The starting design was a 65-residue helical minibinder set against a DUF4123 domain-containing protein from Pseudomonadota. All structures and binding outcomes described here were predicted by computer, and none was measured.

Target sequence: MTDAELQALTGVLWPDGDGTSRQQAYWLLDCARDPAIFGLLRAGGLEYSCLYTGNLHPRLQAAAPYLVHLAANSRTTDRLLRSGWGKSWGILTTAAPDVTLARQRLHFKKFLRVRTEDGRELAFRFYDPRVLNVYLPTCTDAEFKTLLGPVARLLAEAPGGAGLRQFDLDGQRMRTRELALAGADAAQAR

Starting design: MTSSEWFDELRKAQEVIAEWLKENIGDVDISDFDTDSLNESEKKSLYKELKKKGIIDAILKIYFS

Predicted structure:
């Protein structure tokens, strides 16, 4: 990830420029993607919480999905974004400050397993941008609102990490916007 | 494609993957599975099995893109 791409991404996550009280950003990280992810979380500096419930075997703990509060002025935030962007490490959320990490965790953990009409369960890895990018276009407005829950936006890297997809509500309707982070797009110096 | 159809295709893929894991790796919970935990030979074997079982490209992209 280039400095220009990082600047463009941080402008999307924190449109007020510094992670003010109006908007907070989170990354729901899939530690199974890369052992470096859990290592970076363990190094400290950011609040994080595992989506799984209970005491976990160390191998499962190190490969679990974690909801991470991204602080705009943190070196760990910088390291995570530079290291992971374009590698399907996870999906991003943004929310008002009163939508805490704990509240988001309780919301998102409900979607880890989905029951079909025949009563069978399947694993739903919605926090994988490859999954989210395929799933969301199939949703009704109501289905999208259910997954969105208390957060304002869901964001995922576009395939290859050159761009960003943003999913939010325009009134009661699902809105998708595709933003480029590189090349001919406005993210470059203009 | 509707979300119901998408979940049906995802379920088909997960059933094939679960059976393949049982035969080739051992007792692994499908909810914890990521293809990047596989070596290149294992990835090729799994991809071939999913294609053989008719898993659609949209679902294959989740596991092999």
């Amino acid at each position: 990830m280039t400095d220009a791409e990082l600047q463009a991404l941080t402008g999307v996550l924190w449109p007020d420029g510094d992670g003010t009280s109006r908007q907070q950003a989170y990354w729901l990280l899939d530690c199974a993607r890369d052992p470096a992810i859990f290592g970076l979380l363990r190094a400290g500096g950011l609040e994080y919480s595992c989506l799984y419930t209970g005491n976990l075997h160390p191998r499962l703990q190190a490969a679990a999905p974690y909801l991470v509060h991204l602080a705009a002025n943190s070196r760990t935030t910088d390291r995570l974004l530079r290291s992971g962007w374009g590698k399907s490490w996870g999906i991003l959320t943004t929310a008002a400050p009163d939508v805490t990490l704990a509240r988001q965790r309780l919301h998102f953990k409900k979607f880890l397993r989905v029951r079909t009409e025949d009563g069978r369960e399947l694993a739903f890895r919605f926090y994988d941008p490859r999954v989210l990018n395929v799933y969301l276009p199939t949703c009704t407005d109501a289905e999208f609102k259910t997954l969105l829950g208390p957060v304002a936006r869901l964001l995922a890297e576009a395939p290859g990490g050159a761009g960003l997809r943003q999913f939010d509500l325009d009134g009661q309707r699902m809105r998708t916007r595709e933003l480029a982070l590189a090349g001919a797009d406005a993210a470059q110096a203009r | 494609m509707t979300s119901s159809e998408w979940f049906d295709e995802l379920r088909k893929a997960q059933e094939v993957i679960a059976e393949w894991l049982k035969e080739n790796i051992g007792d692994v919970d499908i909810s914890d599975f990521d293809t990047d935990s596989l070596n290149e030979s294992e990835k090729k074997s799994l991809y071939k099995e999913l294609k053989k079982k008719g898993i659609i490209d949209a679902i294959l992209k989740i596991y092999f893109s």

The binder's first helix supplied most of the interface. Its Trp6, Phe7 and Leu10 covered a hydrophobic target surface that included Val114, Leu122, Phe124, Val134 and Tyr135, with hydrogen bonds from binder Ser3 and Gln14 on either side. A binder loop brought Asp34 and Asp36 to target Arg33, and Ile62 of the binder's third helix rested against target Val131.

## Trial 1: Gln14 to His, Ser31 to Val

Binder Gln14 lay against target Leu122 and Ala123 and hydrogen-bonded to the latter's backbone, while the loop residue Ser31 only grazed the target. Predicted binding was reduced. The variant could not be placed reliably, but histidine may have been unable to reproduce glutamine's hydrogen bond.

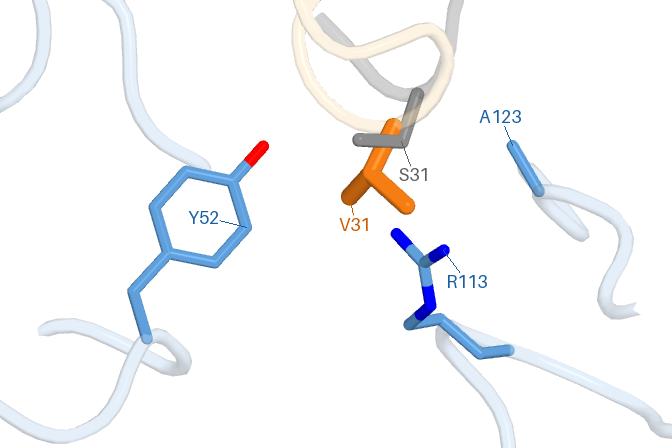
Ser31 to Val, with the old side chain in gray, the new one in orange, and target Tyr52, Arg113 and Ala123 in blue. Only one of the repeated predictions is pictured each time, with dashes for its possible hydrogen bonds; some don't hold up in repeat predictions, and the text doesn't count them.

## Trial 2: Thr2 to Arg, Asp36 to Glu

Near the binder's N-terminus, Thr2 brushed target Thr138, while binder Asp36 formed a salt bridge with target Arg33. The calculation disfavored the pair and left the pose uncertain. Glutamate keeps the negative charge, so its extra length or the added arginine could have been responsible.

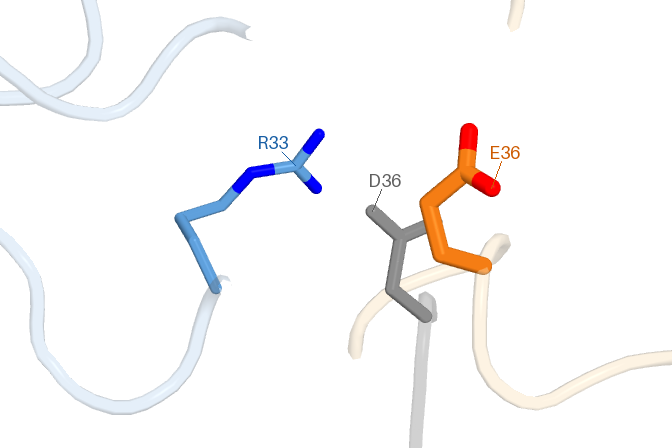
Asp36 to Glu beside target Arg33.

## Trial 3: Ala58 to Gln, Ile62 to Leu

In the binder's third helix, Ala58 skimmed target Val134 and Ile62 leaned on target Val131. These replacements were predicted to diminish binding. No dependable structure emerged, though a polar amide or a differently branched side chain might fit these valines less well.

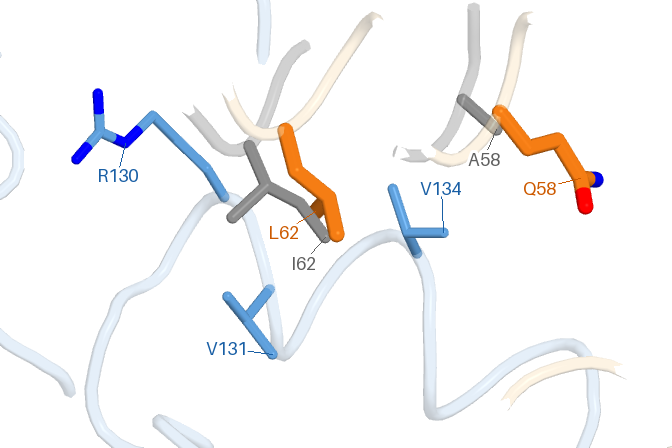
Ala58 to Gln and Ile62 to Leu near target Arg130, Val131 and Val134.

## Trial 4: Ser31 to Glu, Asp34 to Asn

Binder Ser31 sat at the fringe of the interface, near target Arg113 and Arg125, and binder Asp34 paired with target Arg33. Predicted binding was essentially unchanged, so the starting design was kept. The pose was unresolved; either this salt bridge was dispensable or the new glutamate may have offset its loss.

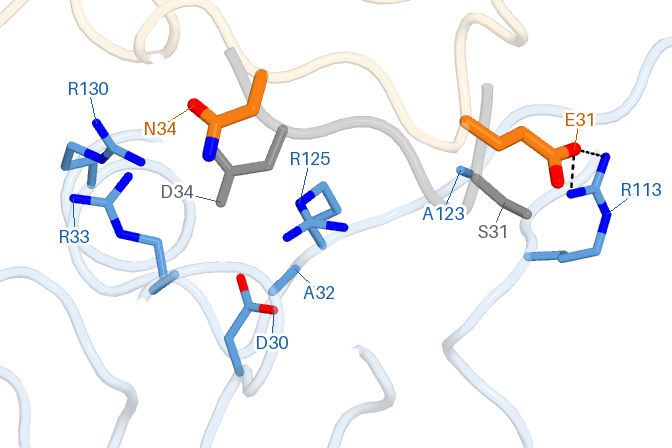
Ser31 to Glu and Asp34 to Asn, with target Arg33, Arg113, Arg125 and Arg130.

## Trial 5: Leu10 to Val, Gln14 to Trp

Binder Leu10 and Gln14 both touched target Leu122, and the glutamine also bonded to the backbone of target Ala123. The variant was disfavored. Its contacts could not be established, but valine has less reach than leucine, and tryptophan is a bulky substitute for a slender amide.

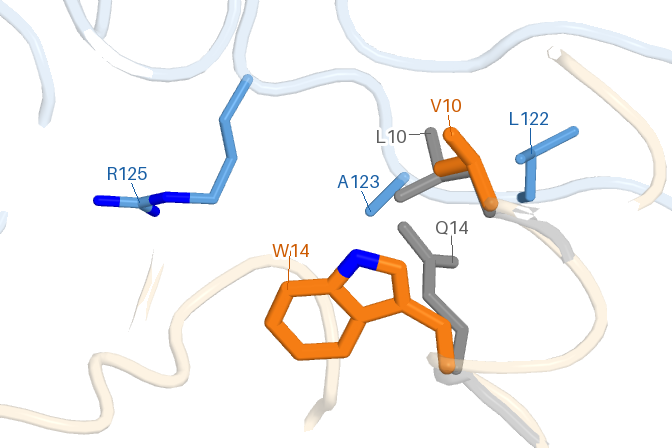
Leu10 to Val and Gln14 to Trp, laid onto the earlier pose beside target Leu122, Ala123 and Arg125.

## Trial 6: Ser3 to Leu, Phe33 to Val

At the start of the first helix, binder Ser3 hydrogen-bonded to target Glu143 and, backbone to backbone, to Thr138. Binder Phe33 made glancing contact with target Arg125. Replacing both reduced predicted binding and gave no trustworthy pose. Leucine's lack of a hydroxyl for Glu143 is one plausible cause.

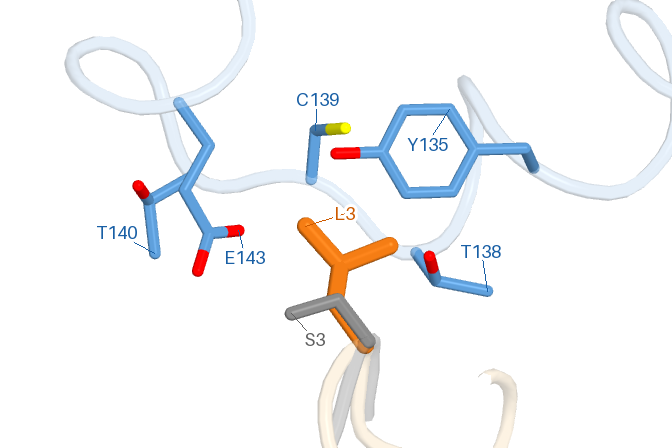
Ser3 to Leu, overlaid on the earlier pose near target Thr138 and Glu143.

## Trial 7: Phe7 to Ile, Gln14 to Ser

Binder Phe7 nestled among target Val114, Phe124 and Tyr135, while Gln14 reached the target backbone at Ala123. The calculation disfavored this combination. With the placement uncertain, lost aromatic packing and serine's short reach both remained possible reasons.

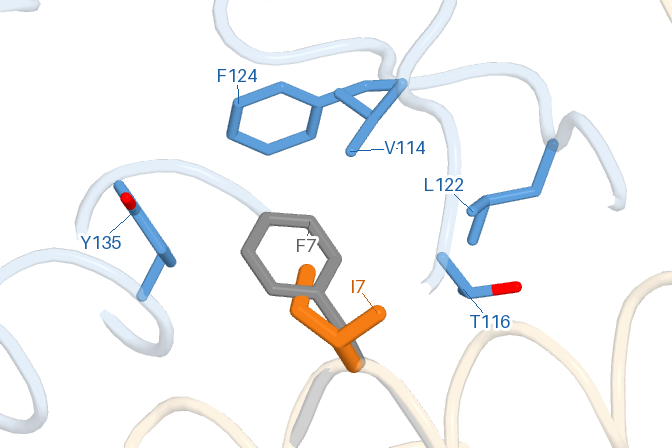
Phe7 to Ile, superimposed on the earlier pose among target Val114, Phe124 and Tyr135.

## Trial 8: Ile30 to Met, Asp36 to Arg

In the binder's loop, Ile30 had no consistent target partner, whereas Asp36 paired with target Arg33. Predicted binding fell. The model did not settle on a pose, but reversing the charge probably exchanged attraction to Arg33 for repulsion.

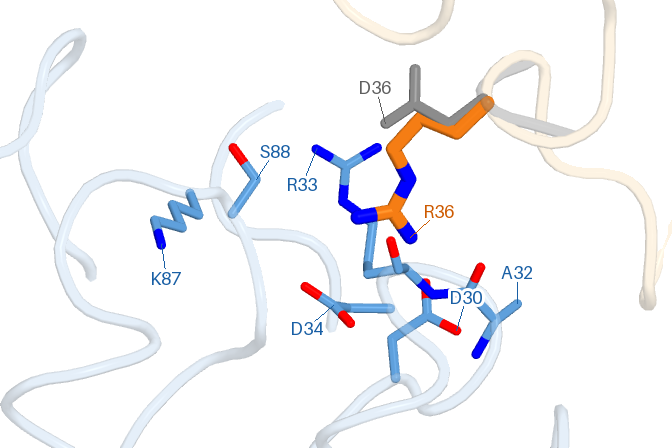
Asp36 to Arg, laid onto the earlier pose near target Arg33, Asp34 and Lys87.

## Trial 9: Ser3 to Tyr, Asp34 to Phe

Binder Ser3 and Asp34 made polar contacts with target Glu143 and Arg33, respectively. The two aromatic replacements were predicted to diminish binding. Their contacts stayed unclear, although trading small polar groups for large rings could have cost both interactions.

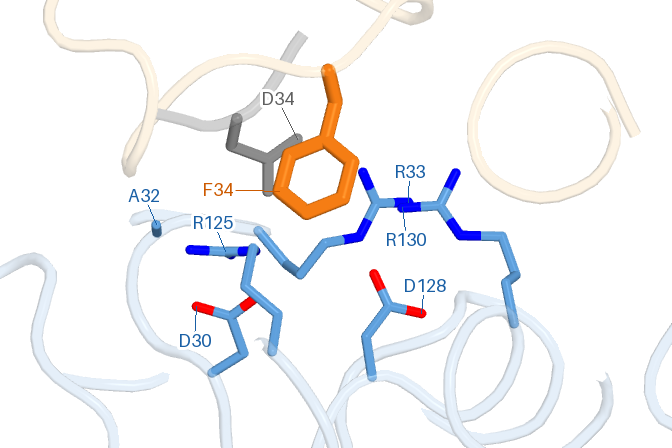
Asp34 to Phe among target Arg33, Arg125, Asp128 and Arg130.

## Trial 10: Phe7 to Met, Arg11 to Val

Binder Phe7 met target Val114, Phe124 and Tyr135. One helical turn along, Arg11 touched target Thr116 and formed a salt bridge with Asp118, but lay close to the target's positive Arg120. Predicted binding was reduced, with no reliable pose. As in trial 7, losing the ring at position 7 may have hurt.

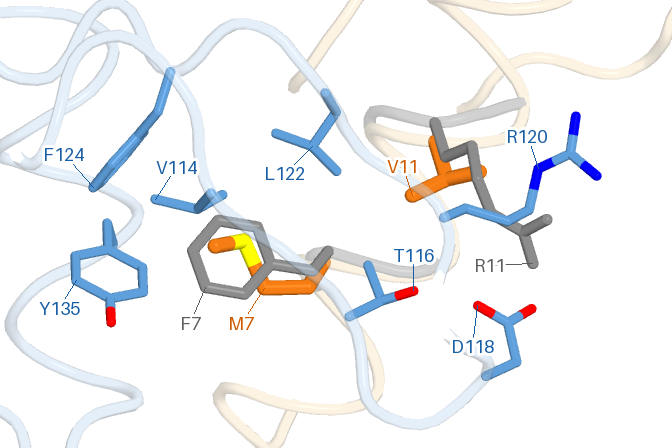
Phe7 to Met and Arg11 to Val, with target Asp118, Arg120, Phe124 and Tyr135.

## Trial 11: Asp32 to Ile, Ala58 to Met

Asp32, in the binder's loop, scarcely reached target Tyr52 and Leu60, and binder Ala58 made only light contact with target Val134. Predicted binding was greatly improved, and this variant replaced the start as the best design so far. Ile32 settled against target Ala63, and Met58 against Val134. Exchanging a carboxylate for a hydrocarbon probably suited the nonpolar patch around Leu60 and Ala63, since burying an unpaired charge is costly. This trial alone could not divide the credit between the replacements.

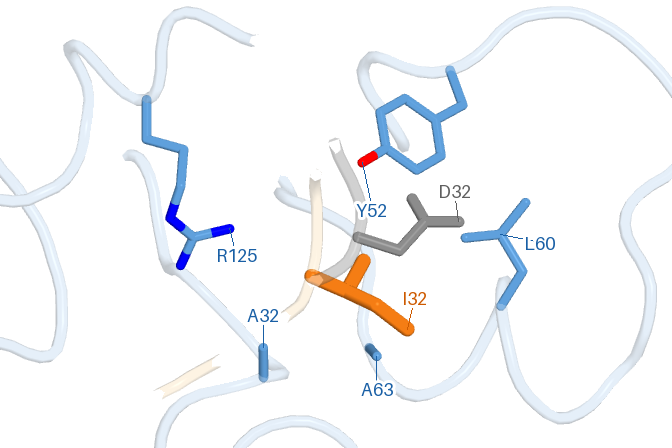
Asp32 to Ile beside target Tyr52, Leu60 and Ala63.

## Trial 12: Ser4 to Lys, Arg11 to Ala

Binder Ser4 grazed target Glu117. Binder Arg11 paired with target Asp118 but also pressed against Leu122 and the like-charged Arg120. The replacements were predicted to boost binding, and both were carried forward. Lys4 formed a salt bridge with Glu117, Ala11 still touched Arg120 and Leu122, and binder Phe33 gained a backbone hydrogen bond to target Arg125. The new bonds and relief from repulsion may together have outweighed the lost bridge to Asp118.

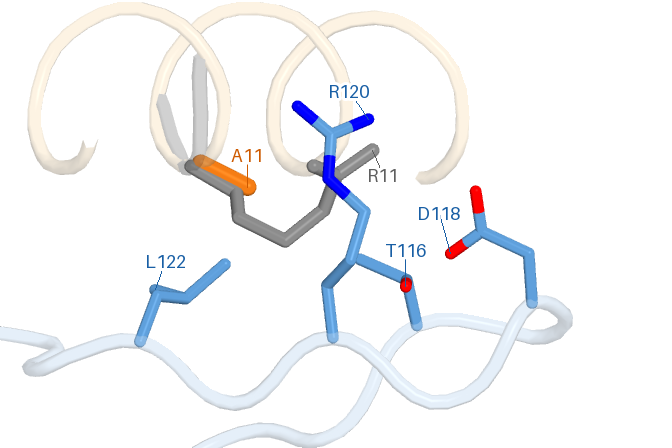
Arg11 to Ala near target Thr116, Asp118, Arg120 and Leu122.

## Trial 13: Ala11 to Gln, Asp34 to Tyr

In the best design so far, Ala11 lay against target Arg120 and Leu122, and Asp34 paired with target Arg33. The calculation disfavored the variant. Gln11 hydrogen-bonded to target Thr116, and Tyr34 to target Asp30 and Asp128, but the salt bridge disappeared and binder Phe7 lost contact with Leu122. New hydrogen bonds need not bring a net gain, because polar groups must give up water to form them.

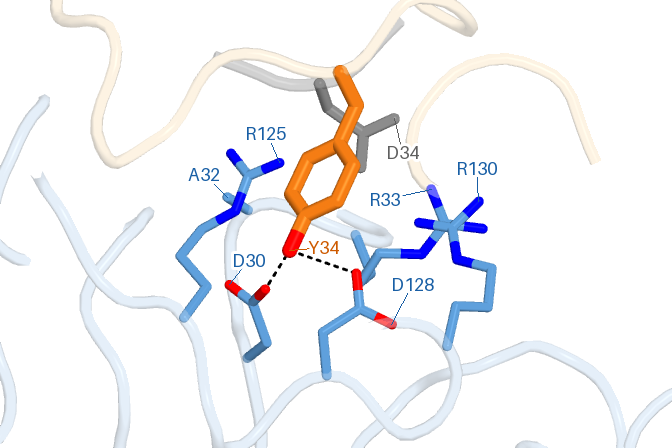
Asp34 to Tyr, with target Asp30, Arg33, Arg125 and Asp128.

## Trial 14: Asp8 to His, Ile32 to Leu

Asp8, on the binder's first helix, was only marginally in touch with target Thr116 and Arg120, while binder Ile32 rested on target Leu60 and Ala63. Predicted binding declined. Leu32 kept both partners and His8 stayed peripheral, but the backbone bond from binder Phe33 to target Arg125 was lost. Isoleucine, which branches nearer the backbone, may have held the loop in a more suitable shape.

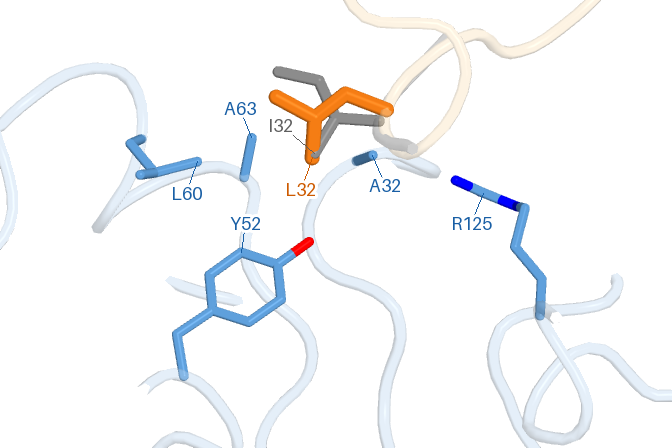
Ile32 to Leu near target Leu60, Ala63 and Arg125.

## Trial 15: Ala11 to Trp, Ile30 to Ser

Binder Ala11 fitted against target Arg120 and Leu122, and binder Ile30 skimmed target Ala123 and Arg125. This pair was strongly disfavored. Trp11 kept alanine's partners, while Ser30 had no lasting contact. Elsewhere, binder Glu15 lost its salt bridge to target Arg120, and binder Gln14 and Ile32 lost their packing against target Ala123 and Leu60, respectively. The large ring may have displaced the helix, or the serine may have loosened the loop.

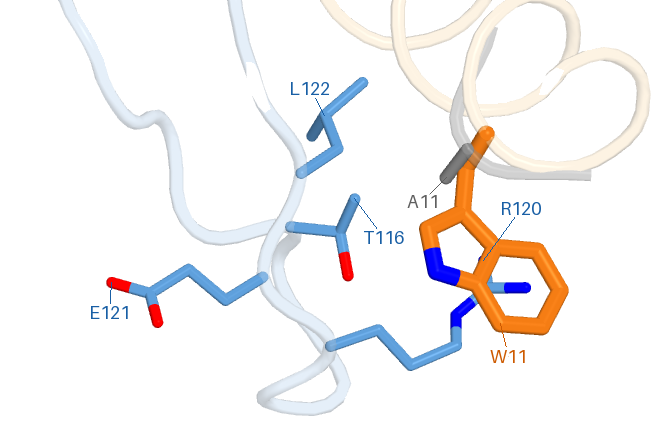
Ala11 to Trp beside target Thr116, Arg120 and Leu122.

## Trial 16: Phe7 to Trp, Ser31 to Phe

Binder Phe7 was surrounded by target Val114, Leu122, Phe124 and Tyr135, whereas Ser31 had only faint target contacts. Predicted binding was sharply reduced. Trp7 retained those neighbors, and Phe31 reached target Arg113, Leu122 and Ala123, adding a backbone bond to Arg125. However, binder Lys4 parted from target Glu117, and binder Ala11 from Leu122. Two enlarged side chains around Leu122 may have crowded the first helix.

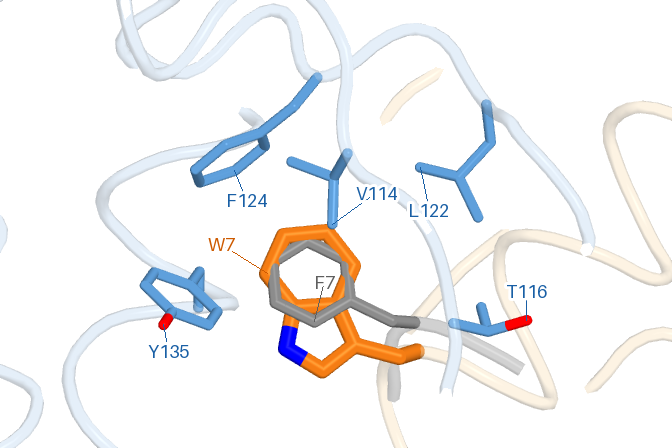
Phe7 to Trp among target Val114, Leu122, Phe124 and Tyr135.

## Trial 17: Thr2 to His, Trp6 to Tyr

Binder Thr2 brushed target Thr138, and binder Trp6 spread across target Phe124, Val131, Val134, Tyr135 and Thr138. The replacements were predicted to diminish binding. His2 remained marginal, Tyr6 no longer reached Phe124 or Val131, and binder Met1 took over from Ser3 in packing against Thr138. Tyrosine's hydroxyl may have been poorly suited to this largely nonpolar surface.

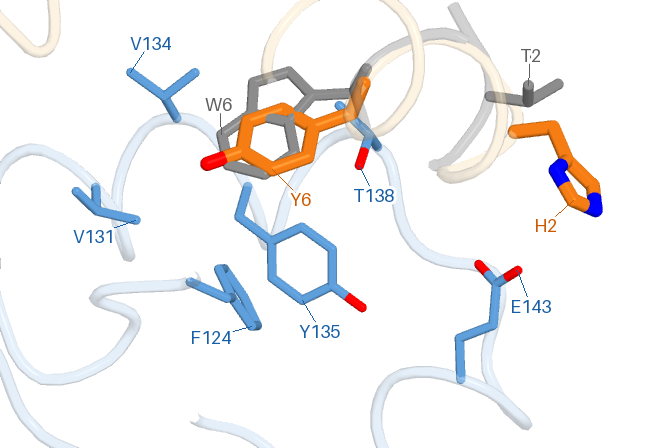
Thr2 to His and Trp6 to Tyr, with target Phe124, Val131, Tyr135 and Thr138.

## Trial 18: Trp6 to Phe, Met58 to Ala

Binder Trp6 covered the patch around target Phe124 and Tyr135 and shared target Val134 with binder Met58. Predicted binding was improved, and both replacements were kept. Phe6 held Phe124, Val134 and Tyr135 but gave up target Val131 and Thr138, while Ala58 hardly reached Val134. Binder Met1 again replaced Ser3 in packing against Thr138. Unlike tyrosine, phenylalanine preserved the Phe124 contact and brought no hydroxyl, which may explain the contrast, though the accompanying replacements also differed.

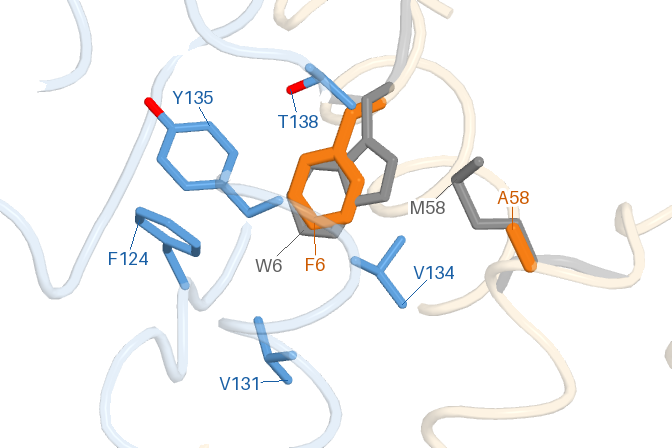
Trp6 to Phe and Met58 to Ala near target Phe124, Val134 and Tyr135.

## What the predictions favor

The best design overall came from trial 18: MTSKEFFDELAKAQEVIAEWLKENIGDVDISIFDTDSLNESEKKSLYKELKKKGIIDAILKIYFS

It differed from the start by Ser4 to Lys, Trp6 to Phe, Arg11 to Ala and Asp32 to Ile. Its predicted binding was far better, and its interface was modelled with confidence. Position 58 had returned to alanine, which suggests, without proving, that Ile32 mattered more in trial 11.

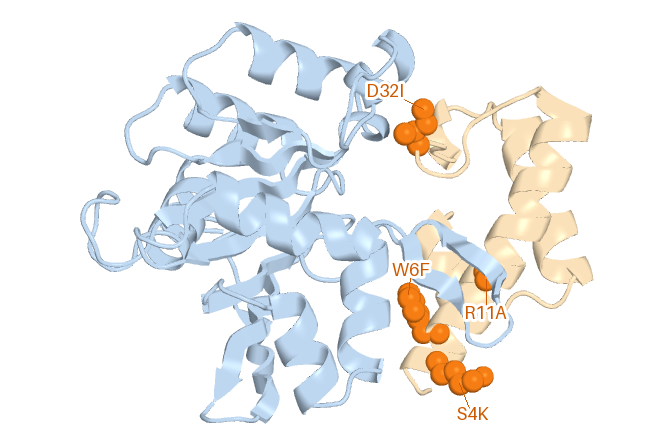
The final complex, with the target in pale blue, the binder in pale orange and the side chains that differ from the start as orange spheres.

Because replacements came in pairs, preferences at single positions are inferences. The predictions favored a first helix presenting Phe6, Phe7 and Leu10 to the hydrophobic surface around target Leu122, Phe124 and Tyr135, with a small, uncharged Ala11 beside target Arg120. Branched hydrophobic side chains suited two further sites, with binder Ile32 on target Leu60 and Ala63, and binder Ile62 on target Val131 and Val134.

Around these, the favored design used Ser3 and Gln14 to hydrogen-bond to target Glu143 and Ala123, and the Phe33 backbone to engage target Arg125. Its acidic Glu15 met target Arg120, and its Asp34 and Asp36 met target Arg33. Binder Lys4 touched target Glu117, although their salt bridge did not persist.

The predictions argued against tryptophan at binder positions 7, 11 and 14, tyrosine at 6, a nonaromatic residue at 7, large side chains at 3, rings at 34 and a positive charge at 36. They favored close fit and matched charge over added bulk, even when that bulk brought new contacts.